# Side-chain replacements in a minibinder for a CarD family regulator

The target is a bacterial CarD family transcriptional regulator.

Target sequence: MFNIGDVAVYPAHGVGVIEAVENKVIGGEERTFYVMRILENNMTVLVPKDSAERVGLRQVISREEAQEVYRILSEKEVSINHQTWNRRYREYMEKIKSGSIFEVARVYRDLHLVRQSKPLSYGERKLFDTARSLLVRELSLAEGLKEEEVEEKIRKALS

Starting binder sequence: GREELKKEIMELLSEAFEANIKATGLKFSKEEREHLKELTIFAVLPTVKVEYGDDLEKAVKYSRDVLEEFKKRAQ

Computed backbone of the complex, before any changes:
């Protein structure tokens, strides 16, 4: 349950604010929607209230979950998939779309490790930047830290 | 048939994305738009499946109504 003004997280798009709760006739029936503004790109997402949890709308993670994110980022054991780039791209994209910040952290960690041995392709760079933005924005809220401070913590975890 | 309805749903969601991005007033490169569209449609498609499952004609109507809603917001 979210109220107007609440912060929430939507899969792949990240942190947003519930700007309105509106009744709309969509799909032939009147339904209630959260009108959510995504902070990263200013897009609007309409989320059916009665299926919000099933579609992946969630609260910002806890401080305890934030610590797990840093633990994931600090793992040095590499399980980088040696499959073709197209398979890795799809796998990473699915993880980003899952709505799990832990999966997003794994994508970012893996791409950080890949980058150390060769330059990232254009597609890898886009996923890398997307994963970074998702992590930084949500961790900042979860920990009550400035984004710059979170970026430093992420850098230390990866080192 | 079933494949044609799925294609129509994808086209409607793609058009809804374009209206949504227009409403932001922000500029995105061609590549940024394509990446963001992929994320958006793939994130929204499960919502359509949750709501309507195998009733693809209702899913088309839902997708069309979503498109119309974003067109209103883009004005």

Every structure and every judgment of binding below comes from prediction, and none from experiment.

## 1. A to N at position 19

The starting binder serves as the first reference. Its A19, in helix 1, makes no lasting contact with the target. The replacement with asparagine is expected to help, and this design becomes the reference. N19 has no steady partner on the target either, so the contacts do not explain the gain.

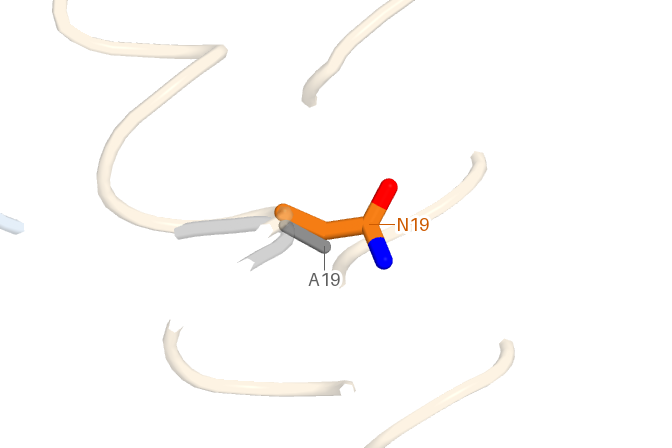
A to N at binder position 19, with the old side chain in gray and the new in orange; target residues, otherwise blue, are too distant to be drawn. The close-ups each come from a single predicted structure, whose polar contacts are dashed; the description keeps to bonds found in a majority of the models.

## 2. F to G at position 17

Binder F17, also in helix 1, rests against target M43. With glycine in its place, the design is more likely to bind, by the model, and G17 is carried forward alongside N19.

Glycine only grazes M43, but other contacts shift. Binder L36 settles against target N41 and M43, and binder E31 gains a hydrogen bond to target Y122. Binder F28 loses target N41, while binder H35 loses target K126 and T130. Removing the bulky ring may let helix 2 seat better around M43.

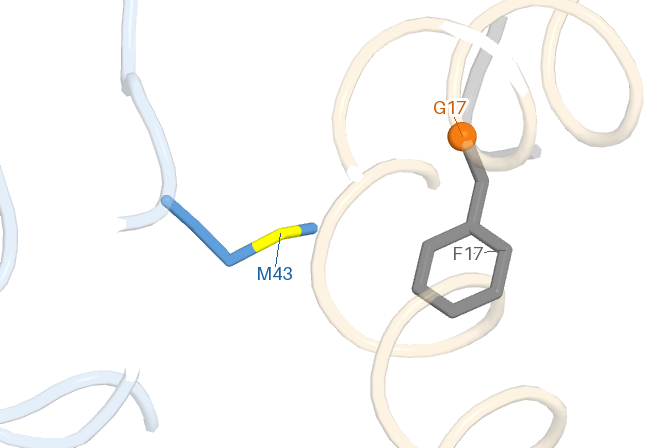
F to G at binder position 17, beside target M43.

## 3. Y to F at position 62

In helix 3, binder Y62 lies against target I26, G27 and R31. Phenylalanine keeps the ring and omits the hydroxyl. This replacement is expected to hurt, so tyrosine stays.

F62 still touches I26 and G27 but no longer reaches R31, and a new contact between binder R73 and target V35 does not compensate. The hydroxyl probably gives the ring a polar edge suited to the target's arginine.

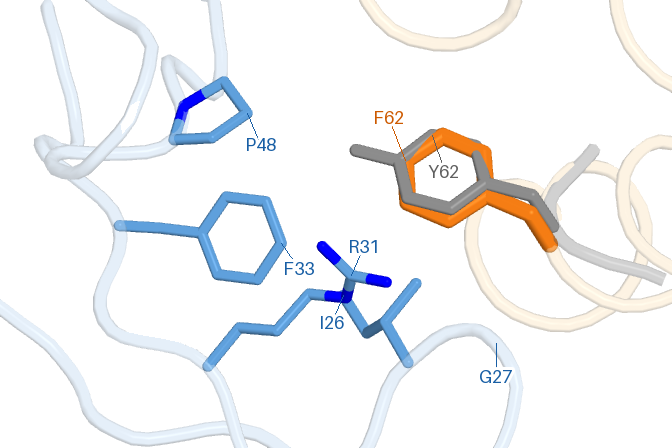
Y to F at binder position 62, with target I26, G27, R31, F33 and P48.

## 4. N to L at position 20

Binder N20, in helix 1, touches target M43 and forms a hydrogen bond to the backbone of target T44. Leucine is similar in size but nonpolar. By the model, the design is far less likely to bind, and it is set aside.

L20 contacts both M43 and T44, but the hydrogen bond is gone. Elsewhere, binder A43 takes over from L39 against target H13, binder T24 loses target N42, and binder E31 loses its hydrogen bond to target Y122. Covering a polar backbone group without giving it a partner is generally costly, which may account for much of the loss.

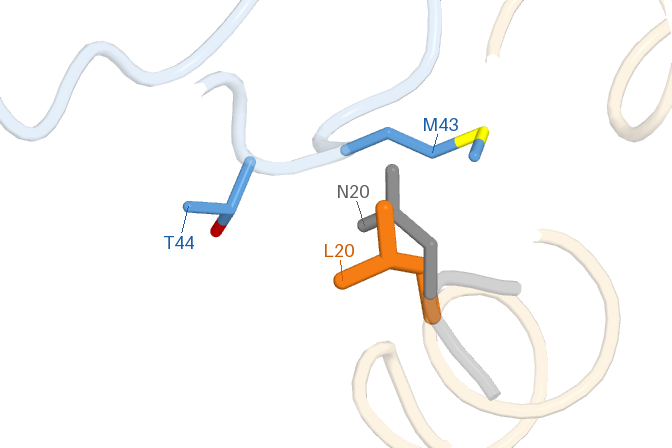
N to L at binder position 20, with target M43 and T44.

## 5. L to K at position 26

Binder L26 sits in the loop after helix 1, where it just brushes target N41 and N42. Lysine here leaves predicted binding about the same, and the reference stands. K26 makes firmer contact with target N42, but this loop position seems peripheral enough to accept either a hydrophobic or a charged side chain.

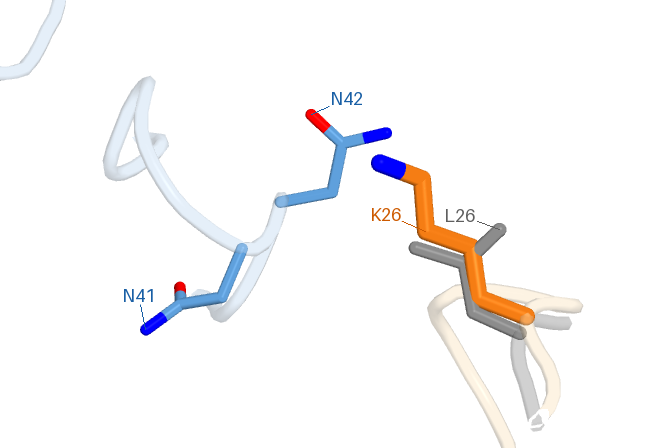
L to K at binder position 26, near target N41 and N42.

## 6. N to T at position 20

This design replaces binder N20, the partner of target M43 and the T44 backbone, with a small residue bearing a hydroxyl. The change is expected to hurt a great deal, and asparagine is retained.

T20 keeps the contact with M43 but makes no hydrogen bond to T44. Its hydroxyl lies closer to the main chain than an asparagine amide does and probably cannot reach. Leucine and threonine lose the same bond, which suggests that the site needs a precisely placed polar group.

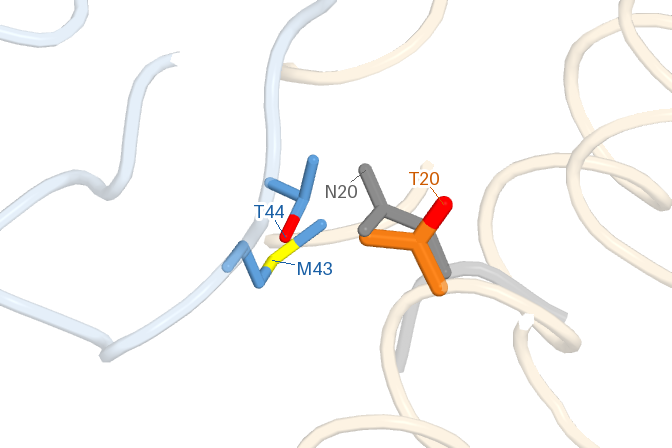
N to T at binder position 20, with target M43 and T44.

## 7. E to Y at position 69

Binder E69, in helix 3, lies along target K24 and forms a salt bridge with it, while sitting near the like charge of target E22. With tyrosine, the design is about as likely to bind as the reference, by the model, and is not adopted.

Y69 forms a hydrogen bond to E22 and leans on target K24 and L46, as binder F70 loses L46. Binder R73 moves away from K24, trades its salt bridge with E22 for one with target E19, and gains a hydrogen bond to target T44. The gains and losses appear to cancel.

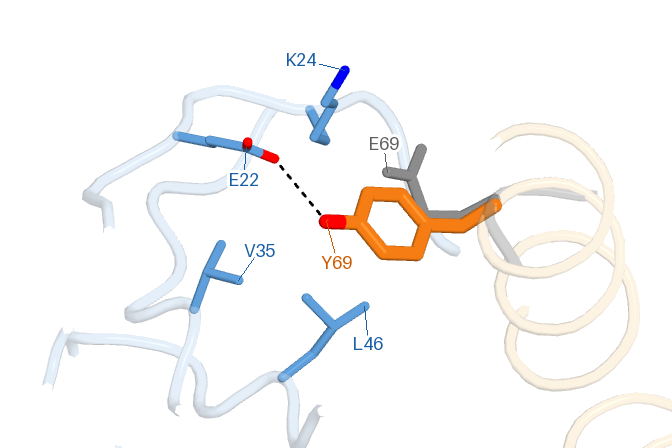
E to Y at binder position 69, with target E22, K24, V35 and L46.

## 8. E to R at position 31

In helix 2, binder E31 both touches target Y122 and forms a hydrogen bond with it. Arginine reverses the charge. The replacement is expected neither to help nor to hurt, so E31 remains. The arginine stays against Y122 without the hydrogen bond, implying that neither this bond nor the negative charge is essential.

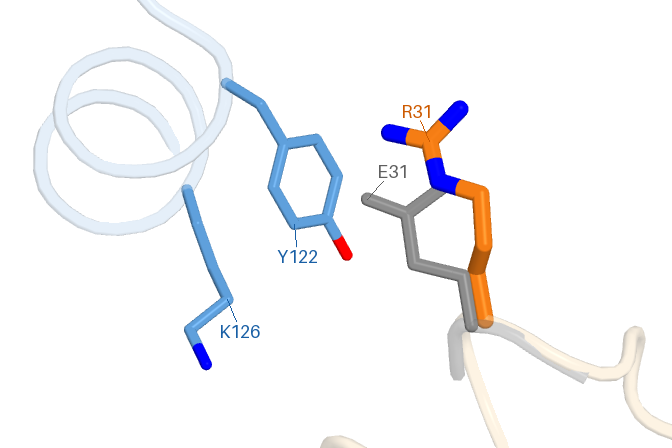
E to R at binder position 31, with target Y122 and K126.

## 9. H to R at position 35

In the reference, binder H35 of helix 2 has only a glancing contact with target T130. The model finds little difference when arginine takes its place, and histidine is kept. Despite its length, R35 also only skims T130, so it probably adds nothing to the interface.

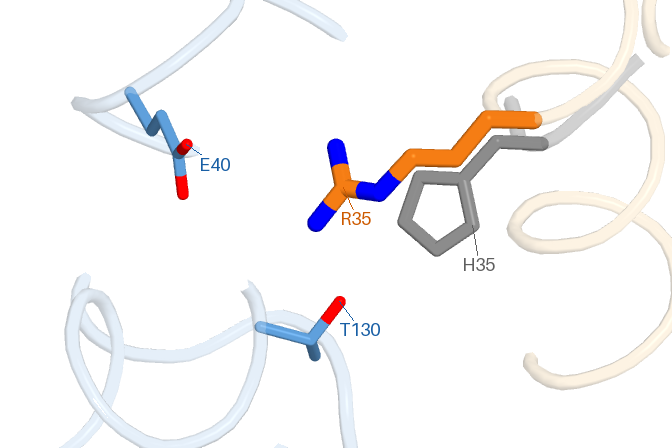
H to R at binder position 35, near target E40 and T130.

## 10. E to Q at position 69

Glutamine preserves the shape of binder E69 while removing the charge that pairs with target K24 and lies near target E22. This design is less likely to bind, by the model, and the reference is unchanged.

Q69 touches target K24 and I26, with a hydrogen bond to K24 in place of the salt bridge. Binder Y62 also loses contact with target R31. The attraction to K24 seems to outweigh any repulsion from E22. Tyrosine may have offset the missing charge through its ring and the rearranged contacts around it, as glutamine apparently cannot.

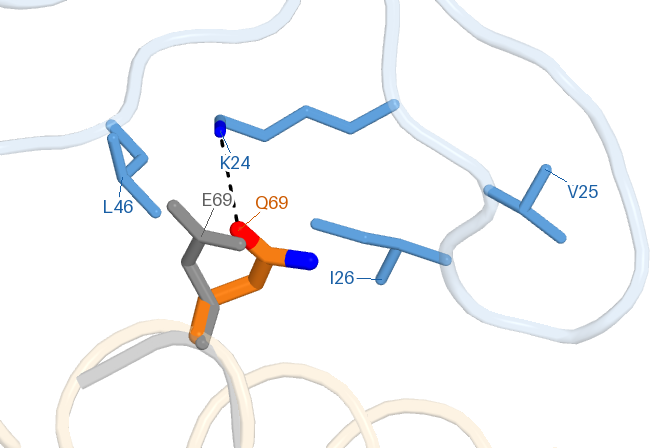
E to Q at binder position 69, with target K24, V25, I26 and L46.

## 11. R to K at position 73

Binder R73, in helix 3, forms a salt bridge with target E22 and lies near the positive charge of target K24. Predicted binding is essentially unchanged with lysine, and R73 stays.

K73 gives up both charge interactions and rests on target T44. Binder E69 gains contact with target I26 and is no longer close to E22, while binder Y62 loses target R31. Reduced repulsion may balance the lost salt bridge.

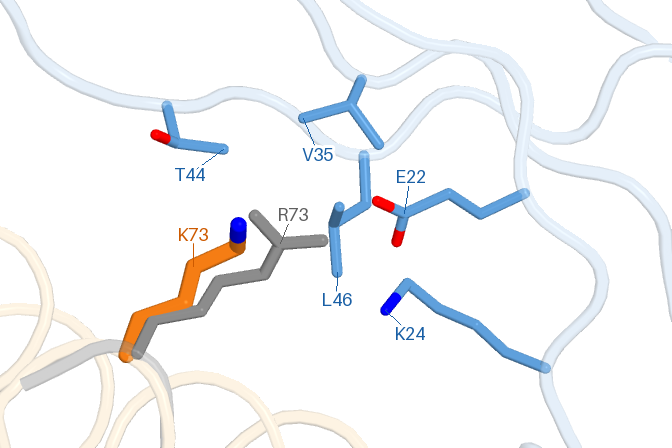
R to K at binder position 73, with target E22, K24, V35, T44 and L46.

## 12. P to N at position 46

Binder P46 lies within helix 2, against target V55. Asparagine at this position is expected to help, and it joins N19 and G17 in the new reference.

N46 keeps the V55 contact and adds hydrogen bonds to target Y10 and the V55 backbone. Binder F42 shifts from target M93 to P11 and A12, and binder V50 reaches V55. Binder A43 loses target V45, and binder Y62 loses target R31. The new hydrogen bonds are a plausible source of the gain. Removing proline, which lacks a backbone NH, may also let the helix fit more easily.

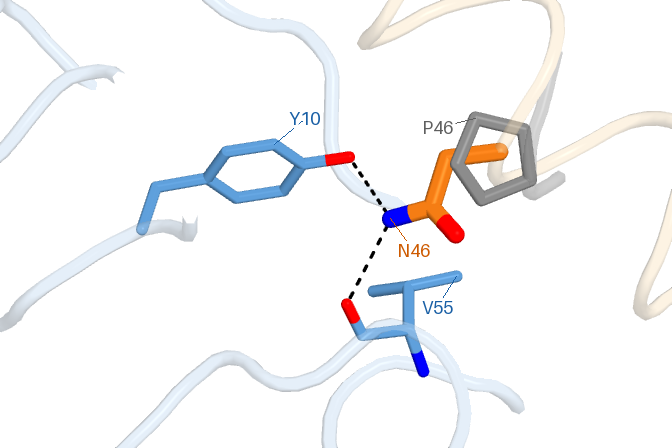
P to N at binder position 46, with target Y10 and V55.

## 13. E to F at position 31

An aromatic ring now replaces binder E31, the hydrogen-bonding partner of target Y122. By the model, binding is no more or less likely, and the reference holds. F31 lies against Y122 without a hydrogen bond. Acidic, basic and aromatic residues all fare alike here, suggesting that contact with Y122 demands no particular chemistry.

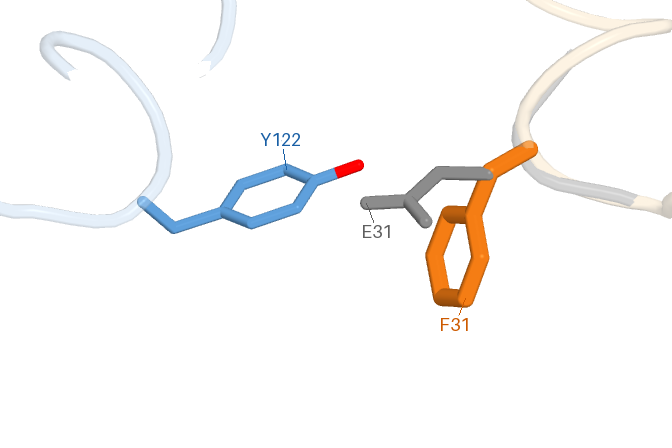
E to F at binder position 31, beside target Y122.

## 14. F to N at position 42

Binder F42, in helix 2, covers target P11, A12 and K97. The smaller, polar asparagine is expected to make little difference, and it is not carried forward. The new side chain retains only a faint contact with K97. The ring's packing therefore seems to contribute less than its extent would suggest.

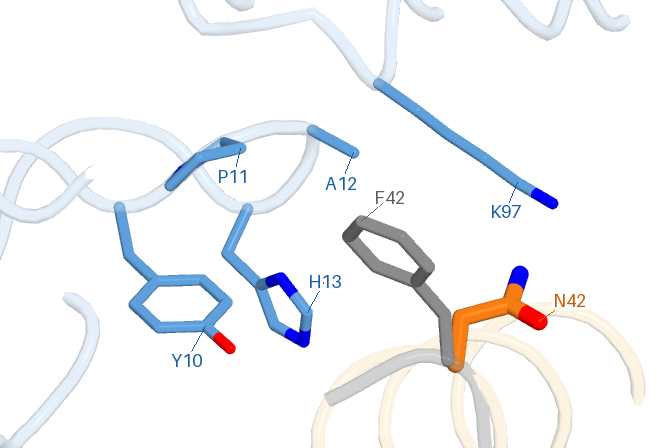
F to N at binder position 42, with target Y10, P11, A12, H13 and K97.

## 15. F to W at position 42

Tryptophan enlarges the ring that binder F42 presents to target P11, A12 and K97. The prediction comes out level with the reference, which keeps F42. W42 holds all of those contacts and extends to target Y10. Since neither shrinking nor enlarging the side chain matters much, this position probably does not limit binding.

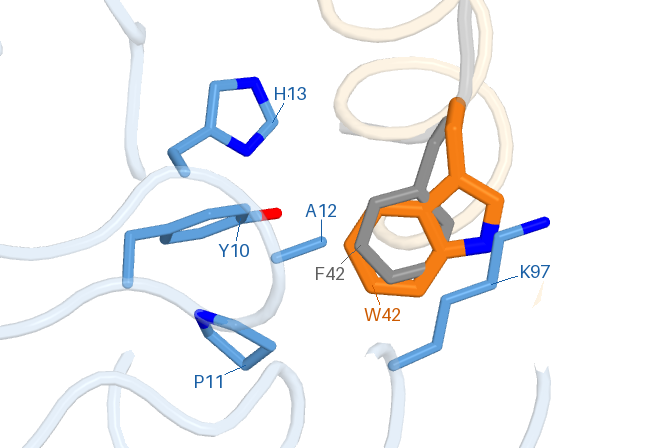
F to W at binder position 42, with target Y10, P11, A12, H13 and K97.

## 16. L to Y at position 36

Binder L36, in helix 2, sits against target N41 and M43. Tyrosine is expected to have a neutral effect, and leucine stays. Y36 touches the same residues, and binder F28 regains contact with N41. Either an aliphatic or an aromatic side chain appears able to cover this patch.

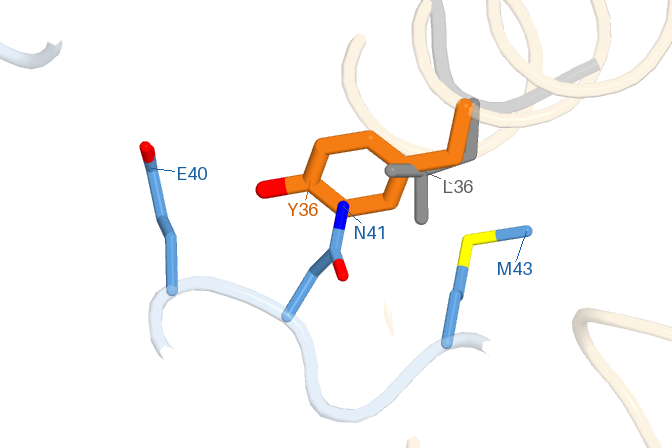
L to Y at binder position 36, with target E40, N41 and M43.

## The final design and what the target favors

The best design overall is design 12, which carries F to G at position 17, A to N at position 19 and P to N at position 46. By the model, it is far more likely to bind than the starting binder, and its interface is predicted with confidence.

Final binder sequence: GREELKKEIMELLSEAGENNIKATGLKFSKEEREHLKELTIFAVLNTVKVEYGDDLEKAVKYSRDVLEEFKKRAQ

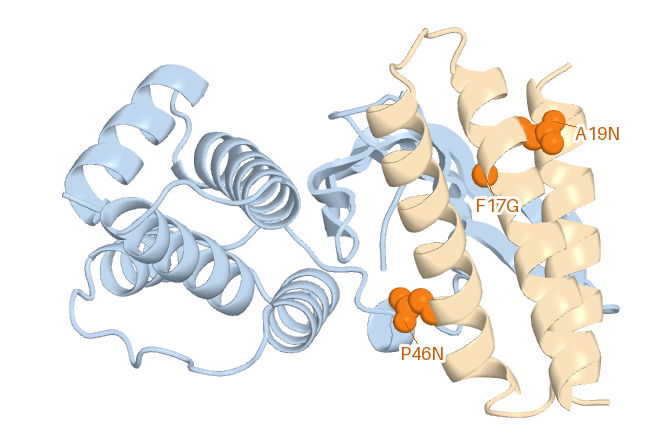
The final complex, with the target in pale blue, the binder in pale orange and the side chains that differ from the start as orange spheres.

The predictions favor polar side chains placed to form hydrogen bonds with the target's backbone. The clearest case is binder N20, which reaches the backbone of target T44. Binder N46 similarly engages the backbone of target V55, along with Y10. In helix 3, they favor tyrosine at position 62, over target I26 and G27, and glutamate at position 69, paired with target K24, although tyrosine does about as well there.

Around target M43, the favored arrangement has binder I21, T24 and L36 providing the packing, with glycine rather than a bulky ring at position 17. Asparagine is preferred to alanine at position 19, for no reason evident in the contacts. Binder positions 26, 31, 35, 36, 42 and 73 tolerate the replacements tried, and added contact there brings no predicted gain.

The changes to avoid are, above all, those that break the hydrogen bond at position 20, as leucine and threonine do. The predictions also disfavor proline at position 46, phenylalanine at position 62 and glutamine at position 69.